Scientist: The target is an ArsR-type helix-turn-helix domain protein from Parcubacteria group bacterium Athens0714_16, and the binder is a nanobody.

Target sequence: MIEAKQFKKVETSIKAVANYRRLAIISLIKKNGEMSVGNIAEELRISIQSVSRHLKLLERADVLSSDQRGPLVYYFLNKPLSNFVSNIVSTL

Starting nanobody: EVQLVESGGGVVQPGGSLRLSCVASRIITFTGPVAWYRQTPGNQRDWLATIGYGGEAYYADSVKGRFTVSRDNAKNTVYLQMNSLRPEDTALYYCRDEKRLYWGQGTLVTVSS

Predicted complex (target, then binder):
Amino acid sequence: MIEAKQFKKVETSIKAVANYRRLAIISLIKKNGEMSVGNIAEELRISIQSVSRHLKLLERADVLSSDQRGPLVYYFLNKPLSNFVSNIVSTL
Amino acid sequence: EVQLVESGGGVVQPGGSLRLSCVASRIITFTGPVAWYRQTPGNQRDWLATIGYGGEAYYADSVKGRFTVSRDNAKNTVYLQMNSLRPEDTALYYCRDEKRLYWGQGTLVTVSS
């Protein structure tokens, strides 16, 4: 028996990576291991608000995790990653 | 090539104190937050404390009240004063420039009776 709800998690993952700026964010974090919102905004030359929205979306999709360290929030690749997301990240 | 150099590590008995220093190379000046981390074998680096350019300090709960971070911008140096040391504080201690994400090489602290 196939219920459509079983595909909601994979849909969320696909939507999360189907954006060139979010792919750039993932690539940058993969290269550096972890980055703050300010680090990413500076590197990509986009607003902090835009970066923050992209990061929260990626976190909700289980692509990234975050850690608060004093005044800064750091983002890094989630462990574990789903097979789909892991395959996408490997191409970046 | 940018280098951060930690120093001040060593062997100390429980209850003792150490002061670590982190100096940036002559090519780089600290212009933003600097943080201290530590690492035990087989584990990820744990955040301990951050000091902002203006001197505002933040601490992880595990070290609050025992460790004090400070900075001397004229000397391009950040310090970590560690008091009331415990055996579980034994680790390799690192500083990192949080603006540029440059790591130091680490200084070993061993707390042992």

Where is the site?

Colleague: It spans the target's helical N39 and E42, strand residues R69, L72 and Y74, and loop residues including E34, G70 and P71. Numbering runs sequentially along each chain, without an antibody scheme. Every structure and change in binding here is predicted, not measured.

Scientist: Each mutant alters the nanobody's parent sequence, the best so far. Is the one with Y53→R and K99→R predicted to be a poorer binder?

Colleague: No, it is predicted to be better, and becomes the parent sequence. In CDR3, R99 keeps lysine's backbone hydrogen bond to target N39 and adds a salt bridge to target E42. Arginine's broad charged tip suits a carboxylate. Position 53 in CDR2 makes no steady contact either way, so the bridge is the likelier cause, though neither swap appears alone.

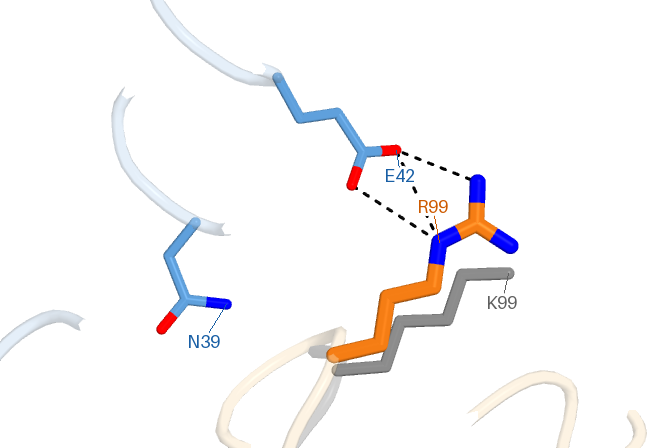
K99→R beside target N39 and E42, with the old side chain gray, the new one orange and target residues blue. Throughout, dashed lines are the polar contacts of just the one model drawn; the text goes by what most predictions agree on, which may be fewer bonds.

Scientist: Would Y58→I with L101→N be expected to raise or lower binding?

Colleague: It is expected to lower it sharply. In the parent sequence, CDR2's Y58 rests against target G70 and P71, and CDR3's L101 against target N39. The mutant has no reliable pose, so I can only infer that losing the ring, the leucine or both weakens that packing.

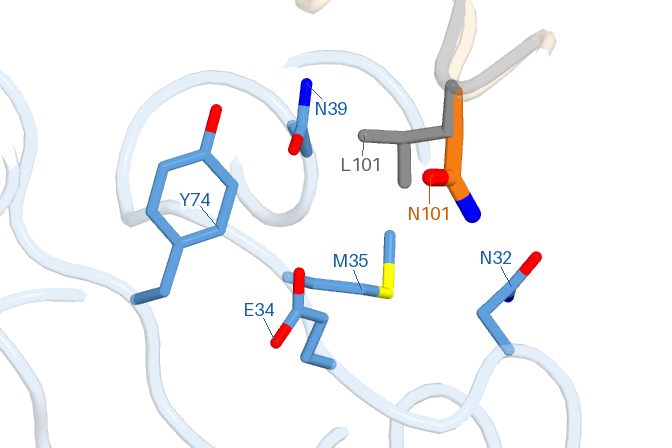
L101→N overlaid on the parent pose, near target N39 and Y74.

Scientist: Suppose someone swaps in R96→L and E98→S. Is that an upgrade?

Colleague: No, a large predicted downgrade, with no dependable placement. The parent's R96 forms a salt bridge with target E34, while E98 hydrogen-bonds to target Y74 and, through backbone, N39. Leucine cannot pair charges, and serine may be too short for Y74.

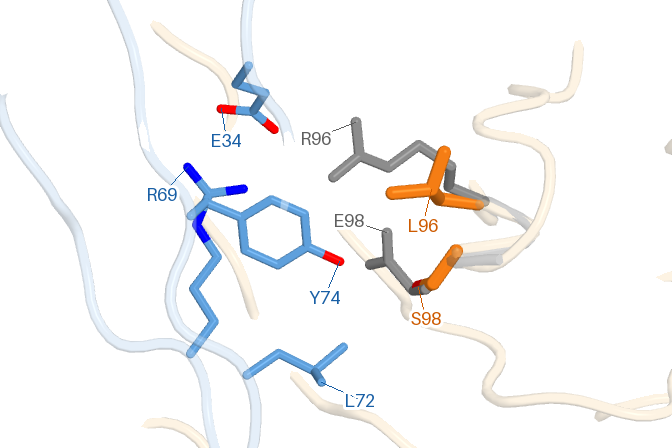
R96→L and E98→S overlaid on the parent pose, with target E34, R69, L72 and Y74.

Scientist: I need something at least as good as the parent sequence. Does Y58→F with L101→F clear that bar?

Colleague: No, it is predicted to fall far short. Position 58 keeps its ring but loses a hydroxyl, and 101 grows bulkier beside target N39. With the pose uncertain, I cannot say which matters.

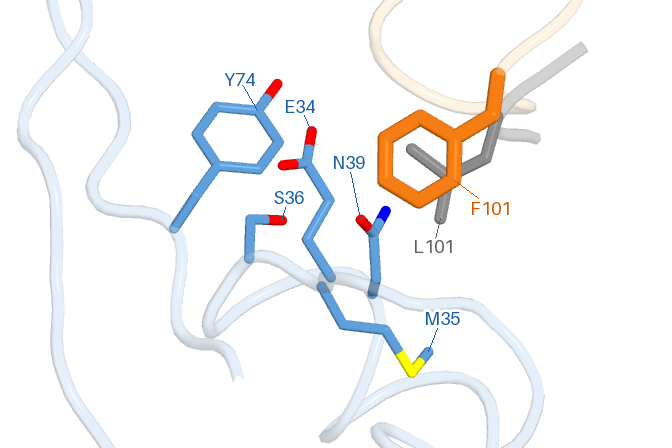
L101→F near target M35, N39 and Y74.

Scientist: Is the Y58→D, R99→N mutant expected to be a poorer binder?

Colleague: Yes, far poorer in the prediction, and it finds no convincing pose. Aspartate offers the target's G70–P71 turn a charge in place of a flat ring, and neutral asparagine cannot form the salt bridge to target E42. Either could hurt.

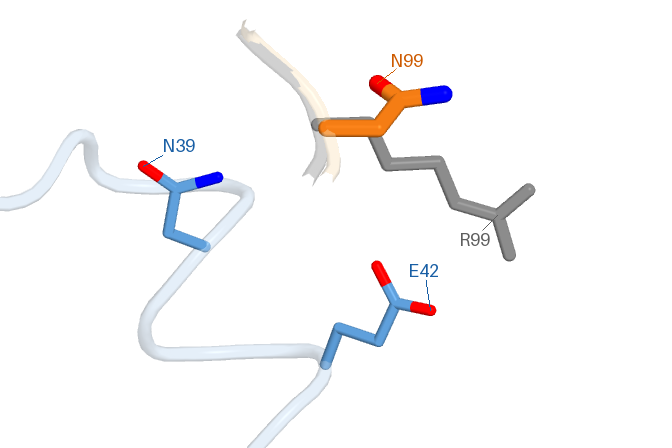
R99→N overlaid on the parent pose, with target N39 and E42.

Scientist: Is I28→F with P33→Y, both in CDR1, predicted to raise or lower binding?

Colleague: The prediction is a rise, and this becomes the parent sequence. P33 touches only target L72, whereas Y33 covers P71 too. The binder's T50 now also meets P71, and its E98 meets L72. An aromatic face suits these nonpolar side chains. Position 28 makes no steady contact before or after, so I suspect the tyrosine, without being able to separate the two.

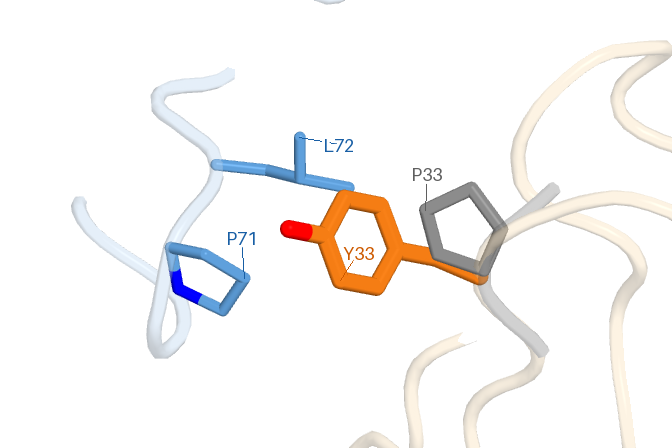
P33→Y with target P71 and L72.

Scientist: Would Y33→L with L101→M be an upgrade?

Colleague: No, a predicted downgrade. L33 still reaches target P71 and L72, but the binder's T50 loses P71. L101 lies against target N39 and Y74 in this parent, while M101 keeps only N39. The binder's R96 gains a hydrogen bond to Y74, apparently too little to offset thinner packing.

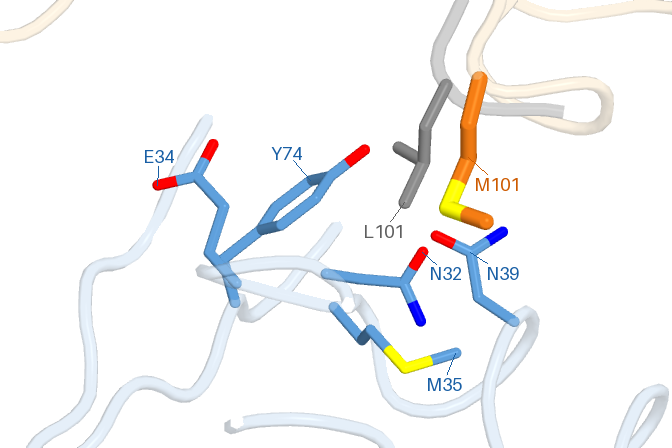
L101→M near target N39 and Y74.

Scientist: Does T50→V with E98→N at least match the parent sequence?

Colleague: No, it is expected to fall short. In CDR2, V50 leaves target P71 and only grazes R69. N98 keeps target N39 and L72 but loses the hydrogen bond to Y74. The framework shifts too: Y37 and W47 lose packing on target R69 and G70, respectively. New contacts, from binder Y37 to target E34 and binder L101 to target E43, seem not to compensate.

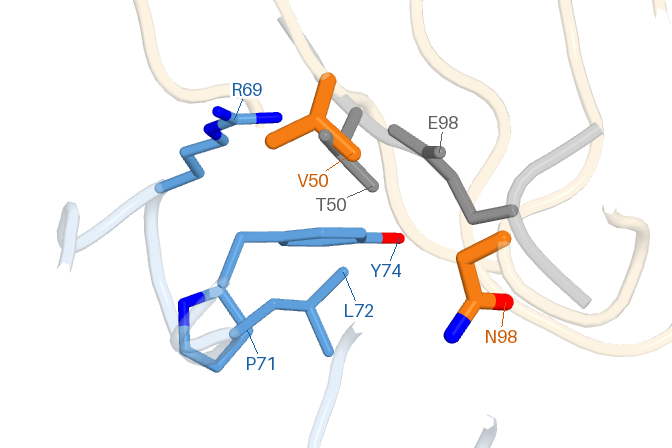
T50→V and E98→N with target R69, P71, L72 and Y74.

Scientist: Is the Y33→L, R96→G mutant modelled as a poorer binder?

Colleague: Yes, much poorer by prediction, with no trustworthy pose. It gives up both the ring over target P71 and the charge paired with target E34. Glycine may also loosen the base of CDR3.

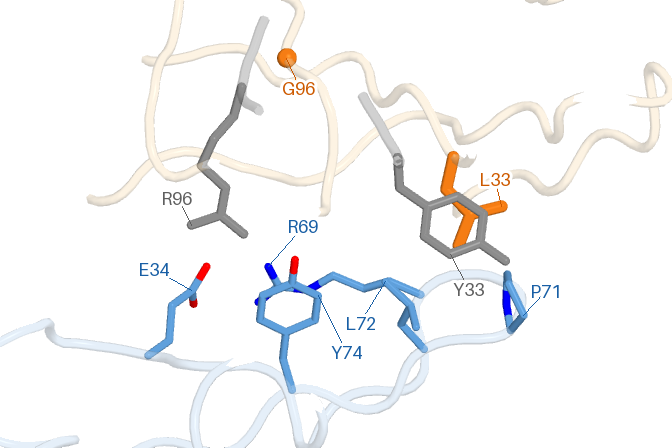
Y33→L and R96→G with target E34, R69, P71, L72 and Y74.

Scientist: Which way would Y33→V with Y58→N move predicted binding?

Colleague: Far down, most likely. Both tyrosines lie against target P71 in the parent sequence, and proline packs well on aromatic rings. The mutant cannot be placed reliably, perhaps because these small replacements leave that turn uncovered.

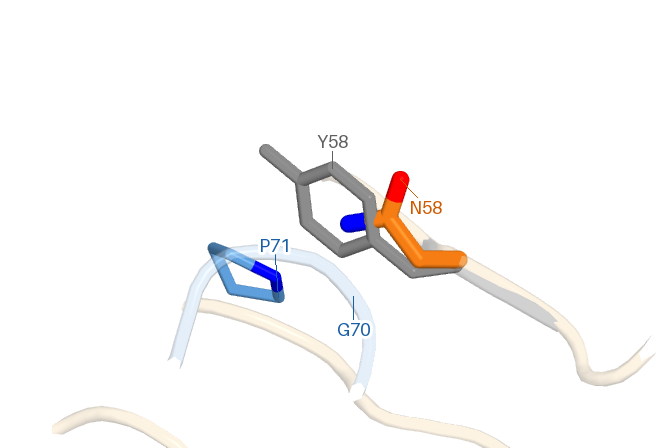
Y58→N overlaid on the parent pose, with target G70 and P71.

Scientist: Suppose we take Y33→I and E98→D. An upgrade?

Colleague: No, a large computed downgrade. I33 holds target L72 but loses P71. D98 keeps glutamate's contacts and adds a hydrogen bond to target S36, and the binder's L101 picks up target N32. However, the binder's R99 loses its backbone bond to target N39. The shorter acid may pull CDR3 out of position, or the missing ring may dominate.

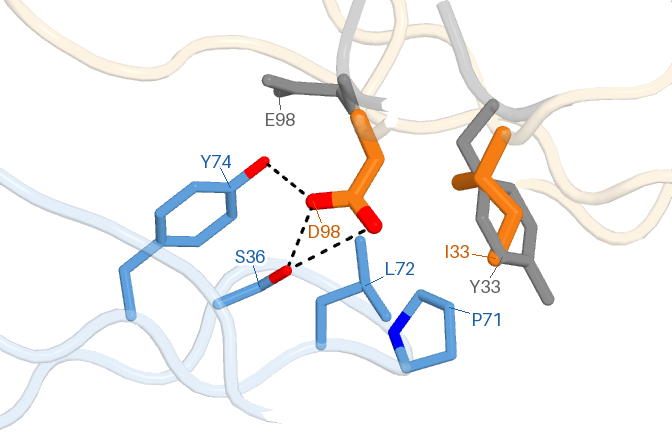
Y33→I and E98→D with target S36, P71, L72 and Y74.

Scientist: Does Y33→L with R100→K hold the parent's level?

Colleague: No, it is predicted to land far below. L33 retains target P71 and L72, but the binder's T50 again loses P71. In CDR3, R100 only brushes target E42, and K100 has no steady contact. These modest changes don't fully explain so large a drop.

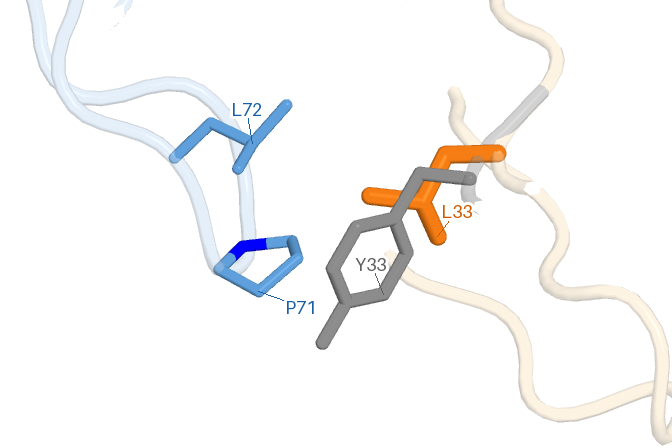
Y33→L with target P71 and L72.

Scientist: Is the Y58→F, E98→Y mutant predicted to be a poorer binder?

Colleague: Yes, poorer as modelled. F58 still lies on target G70 and P71, so that packing survives without the hydroxyl. Y98 keeps target N39 and L72 but loses the hydrogen bond to Y74, and the binder's R99 loses its backbone bond to N39. That points toward position 98, without clearing 58.

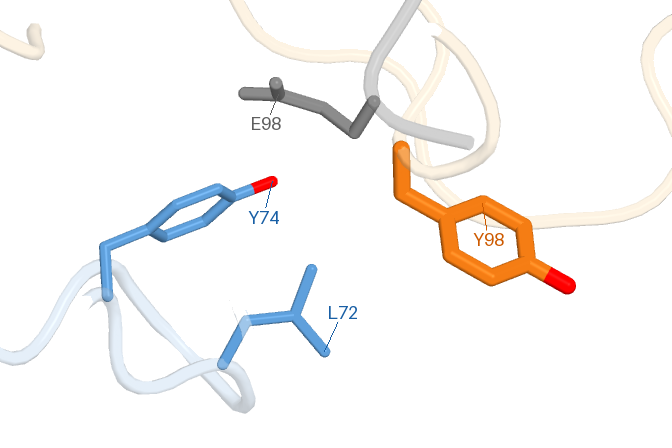
E98→Y with target L72 and Y74.

Scientist: Would Y33→L with T50→W be expected to raise or lower binding?

Colleague: It is predicted to lower it greatly, and no pose is convincing. The parent's Y33 and T50 both meet target P71. Tryptophan may be too large for threonine's place, though the lost tyrosine could also be responsible.

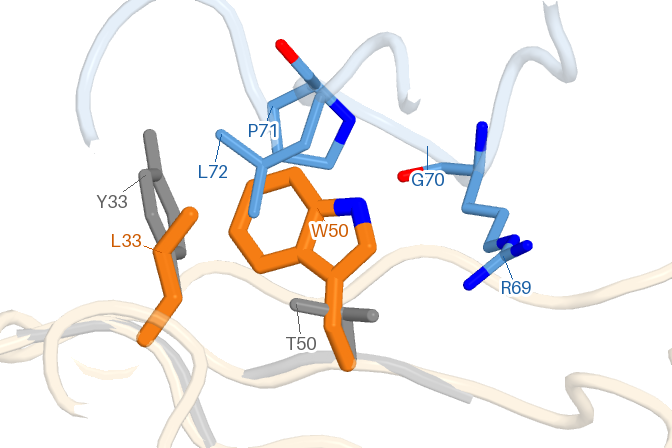
Y33→L and T50→W overlaid on the parent pose, with target R69, G70, P71 and L72.

Scientist: And would Y33→T with L101→I be an upgrade?

Colleague: No, a steep predicted downgrade. T33 keeps only target L72, and the binder's T50 also loses P71. I101 trades packing on target N39 and Y74 for glancing contact with N32, E34 and N39. Isoleucine branches nearer the backbone than leucine, so shape may matter as well as greasiness.

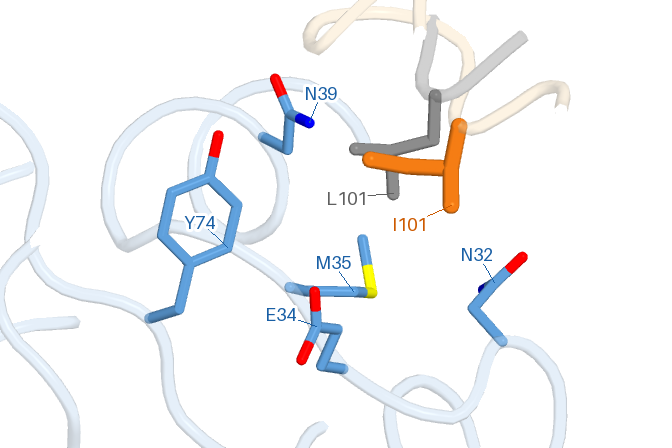
L101→I with target N32, E34, M35, N39 and Y74.

Scientist: Does R96→V with R99→T meet the parent's standard?

Colleague: No, it is expected to miss badly. V96 has no steady contact, and T99 keeps only the backbone bond to target N39. The salt bridges to target E34 and E42 are gone. Removing R96's positive charge from beside target R69 apparently does not repay that.

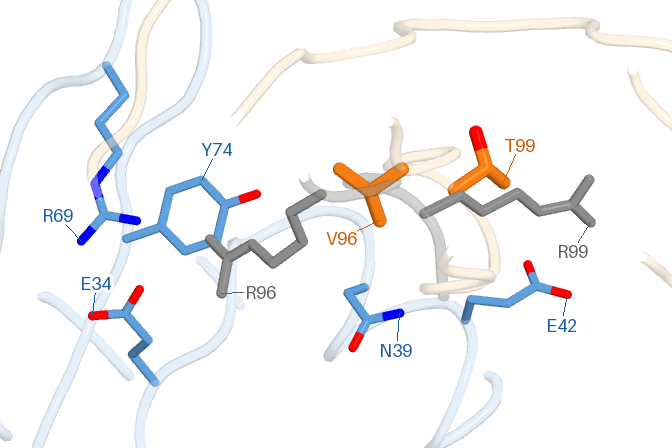
R96→V and R99→T with target E34, N39, E42, R69 and Y74.

Scientist: Is the Y58→D, E98→I mutant expected to be a poorer binder?

Colleague: Yes, predicted to be far poorer, with its placement unresolved. Aspartate lacks a ring for target G70 and P71, and isoleucine's side chain cannot hydrogen-bond to target Y74. Both are plausible causes.

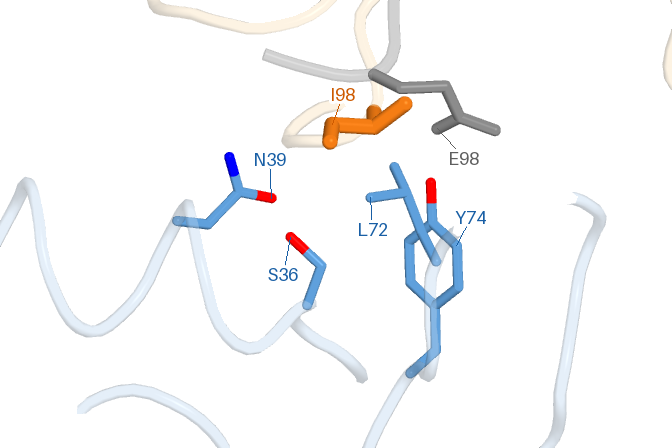
E98→I with target S36, N39, L72 and Y74.

Scientist: Is R99→K with R100→S predicted to raise or lower binding?

Colleague: The prediction is a drop. K99 only skims target N39 and E42, where arginine makes a backbone bond and a salt bridge. S100 loses the faint touch on E42. Positive charge alone at 99 seems insufficient, although position 100 may contribute.

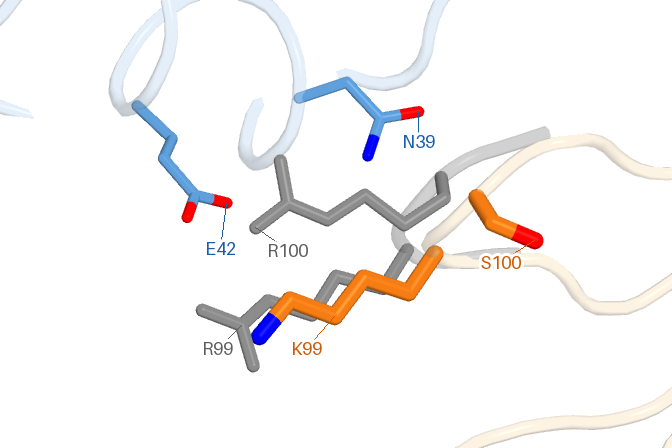
R99→K and R100→S with target N39 and E42.

Scientist: Suppose someone swaps in Y58→S and L101→F. An upgrade?

Colleague: No, a large predicted downgrade. F101 preserves leucine's packing on target N39 and Y74, but S58 hardly reaches target G70 and P71. The lost ring is the visible difference, though a cost from F101 remains possible.

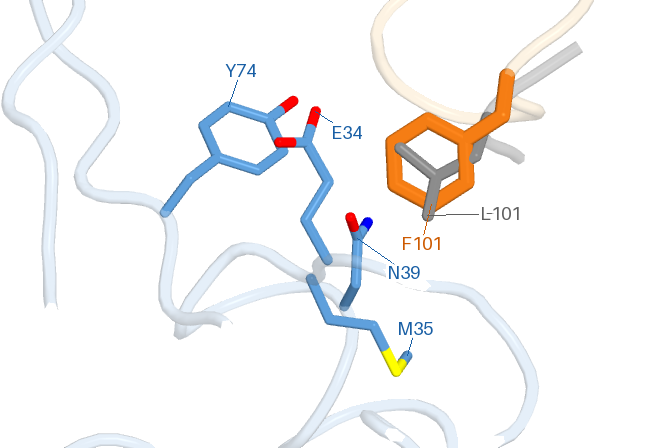
L101→F with target E34, M35, N39 and Y74.

Scientist: Which design comes out best overall?

Colleague: The one carrying I28→F, P33→Y, Y53→R and K99→R. It is predicted to bind far better than the start, with moderate confidence in its interface.

Final sequence: EVQLVESGGGVVQPGGSLRLSCVASRIFTFTGYVAWYRQTPGNQRDWLATIGRGGEAYYADSVKGRFTVSRDNAKNTVYLQMNSLRPEDTALYYCRDERRLYWGQGTLVTVSS

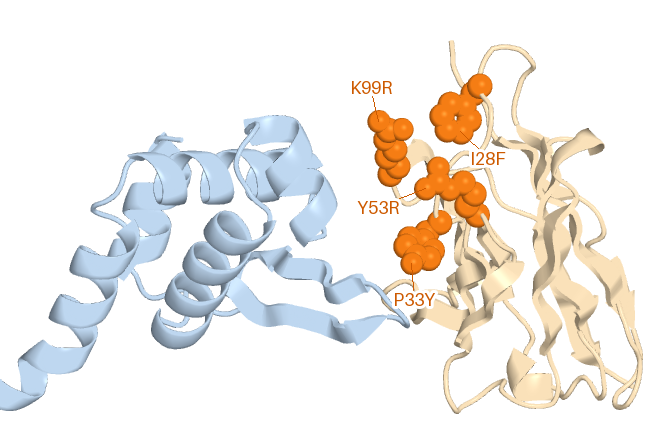
The final complex, with the target pale blue, the binder pale orange and side chains that differ from the start as orange spheres.

Scientist: So what does this target want from a binder?

Colleague: The predictions favor covering its G70–P71–L72 stretch with tyrosines at binder positions 33 and 58 and a small threonine at 50, while framework Y37 and W47 lie against its R69. In CDR3, they favor arginines at 96 and 99 for target E34 and E42, glutamate at 98 to hydrogen-bond with target Y74, and leucine at 101 against target N39 and Y74, with backbone bonds to N39 intact.

Because the swaps come in pairs, each preference is an inference. Still, the predictions argue against shrinking either tyrosine, neutralizing either arginine, adding bulk at 50, or assuming that lookalikes such as aspartate at 98, lysine at 99 or isoleucine at 101 will serve.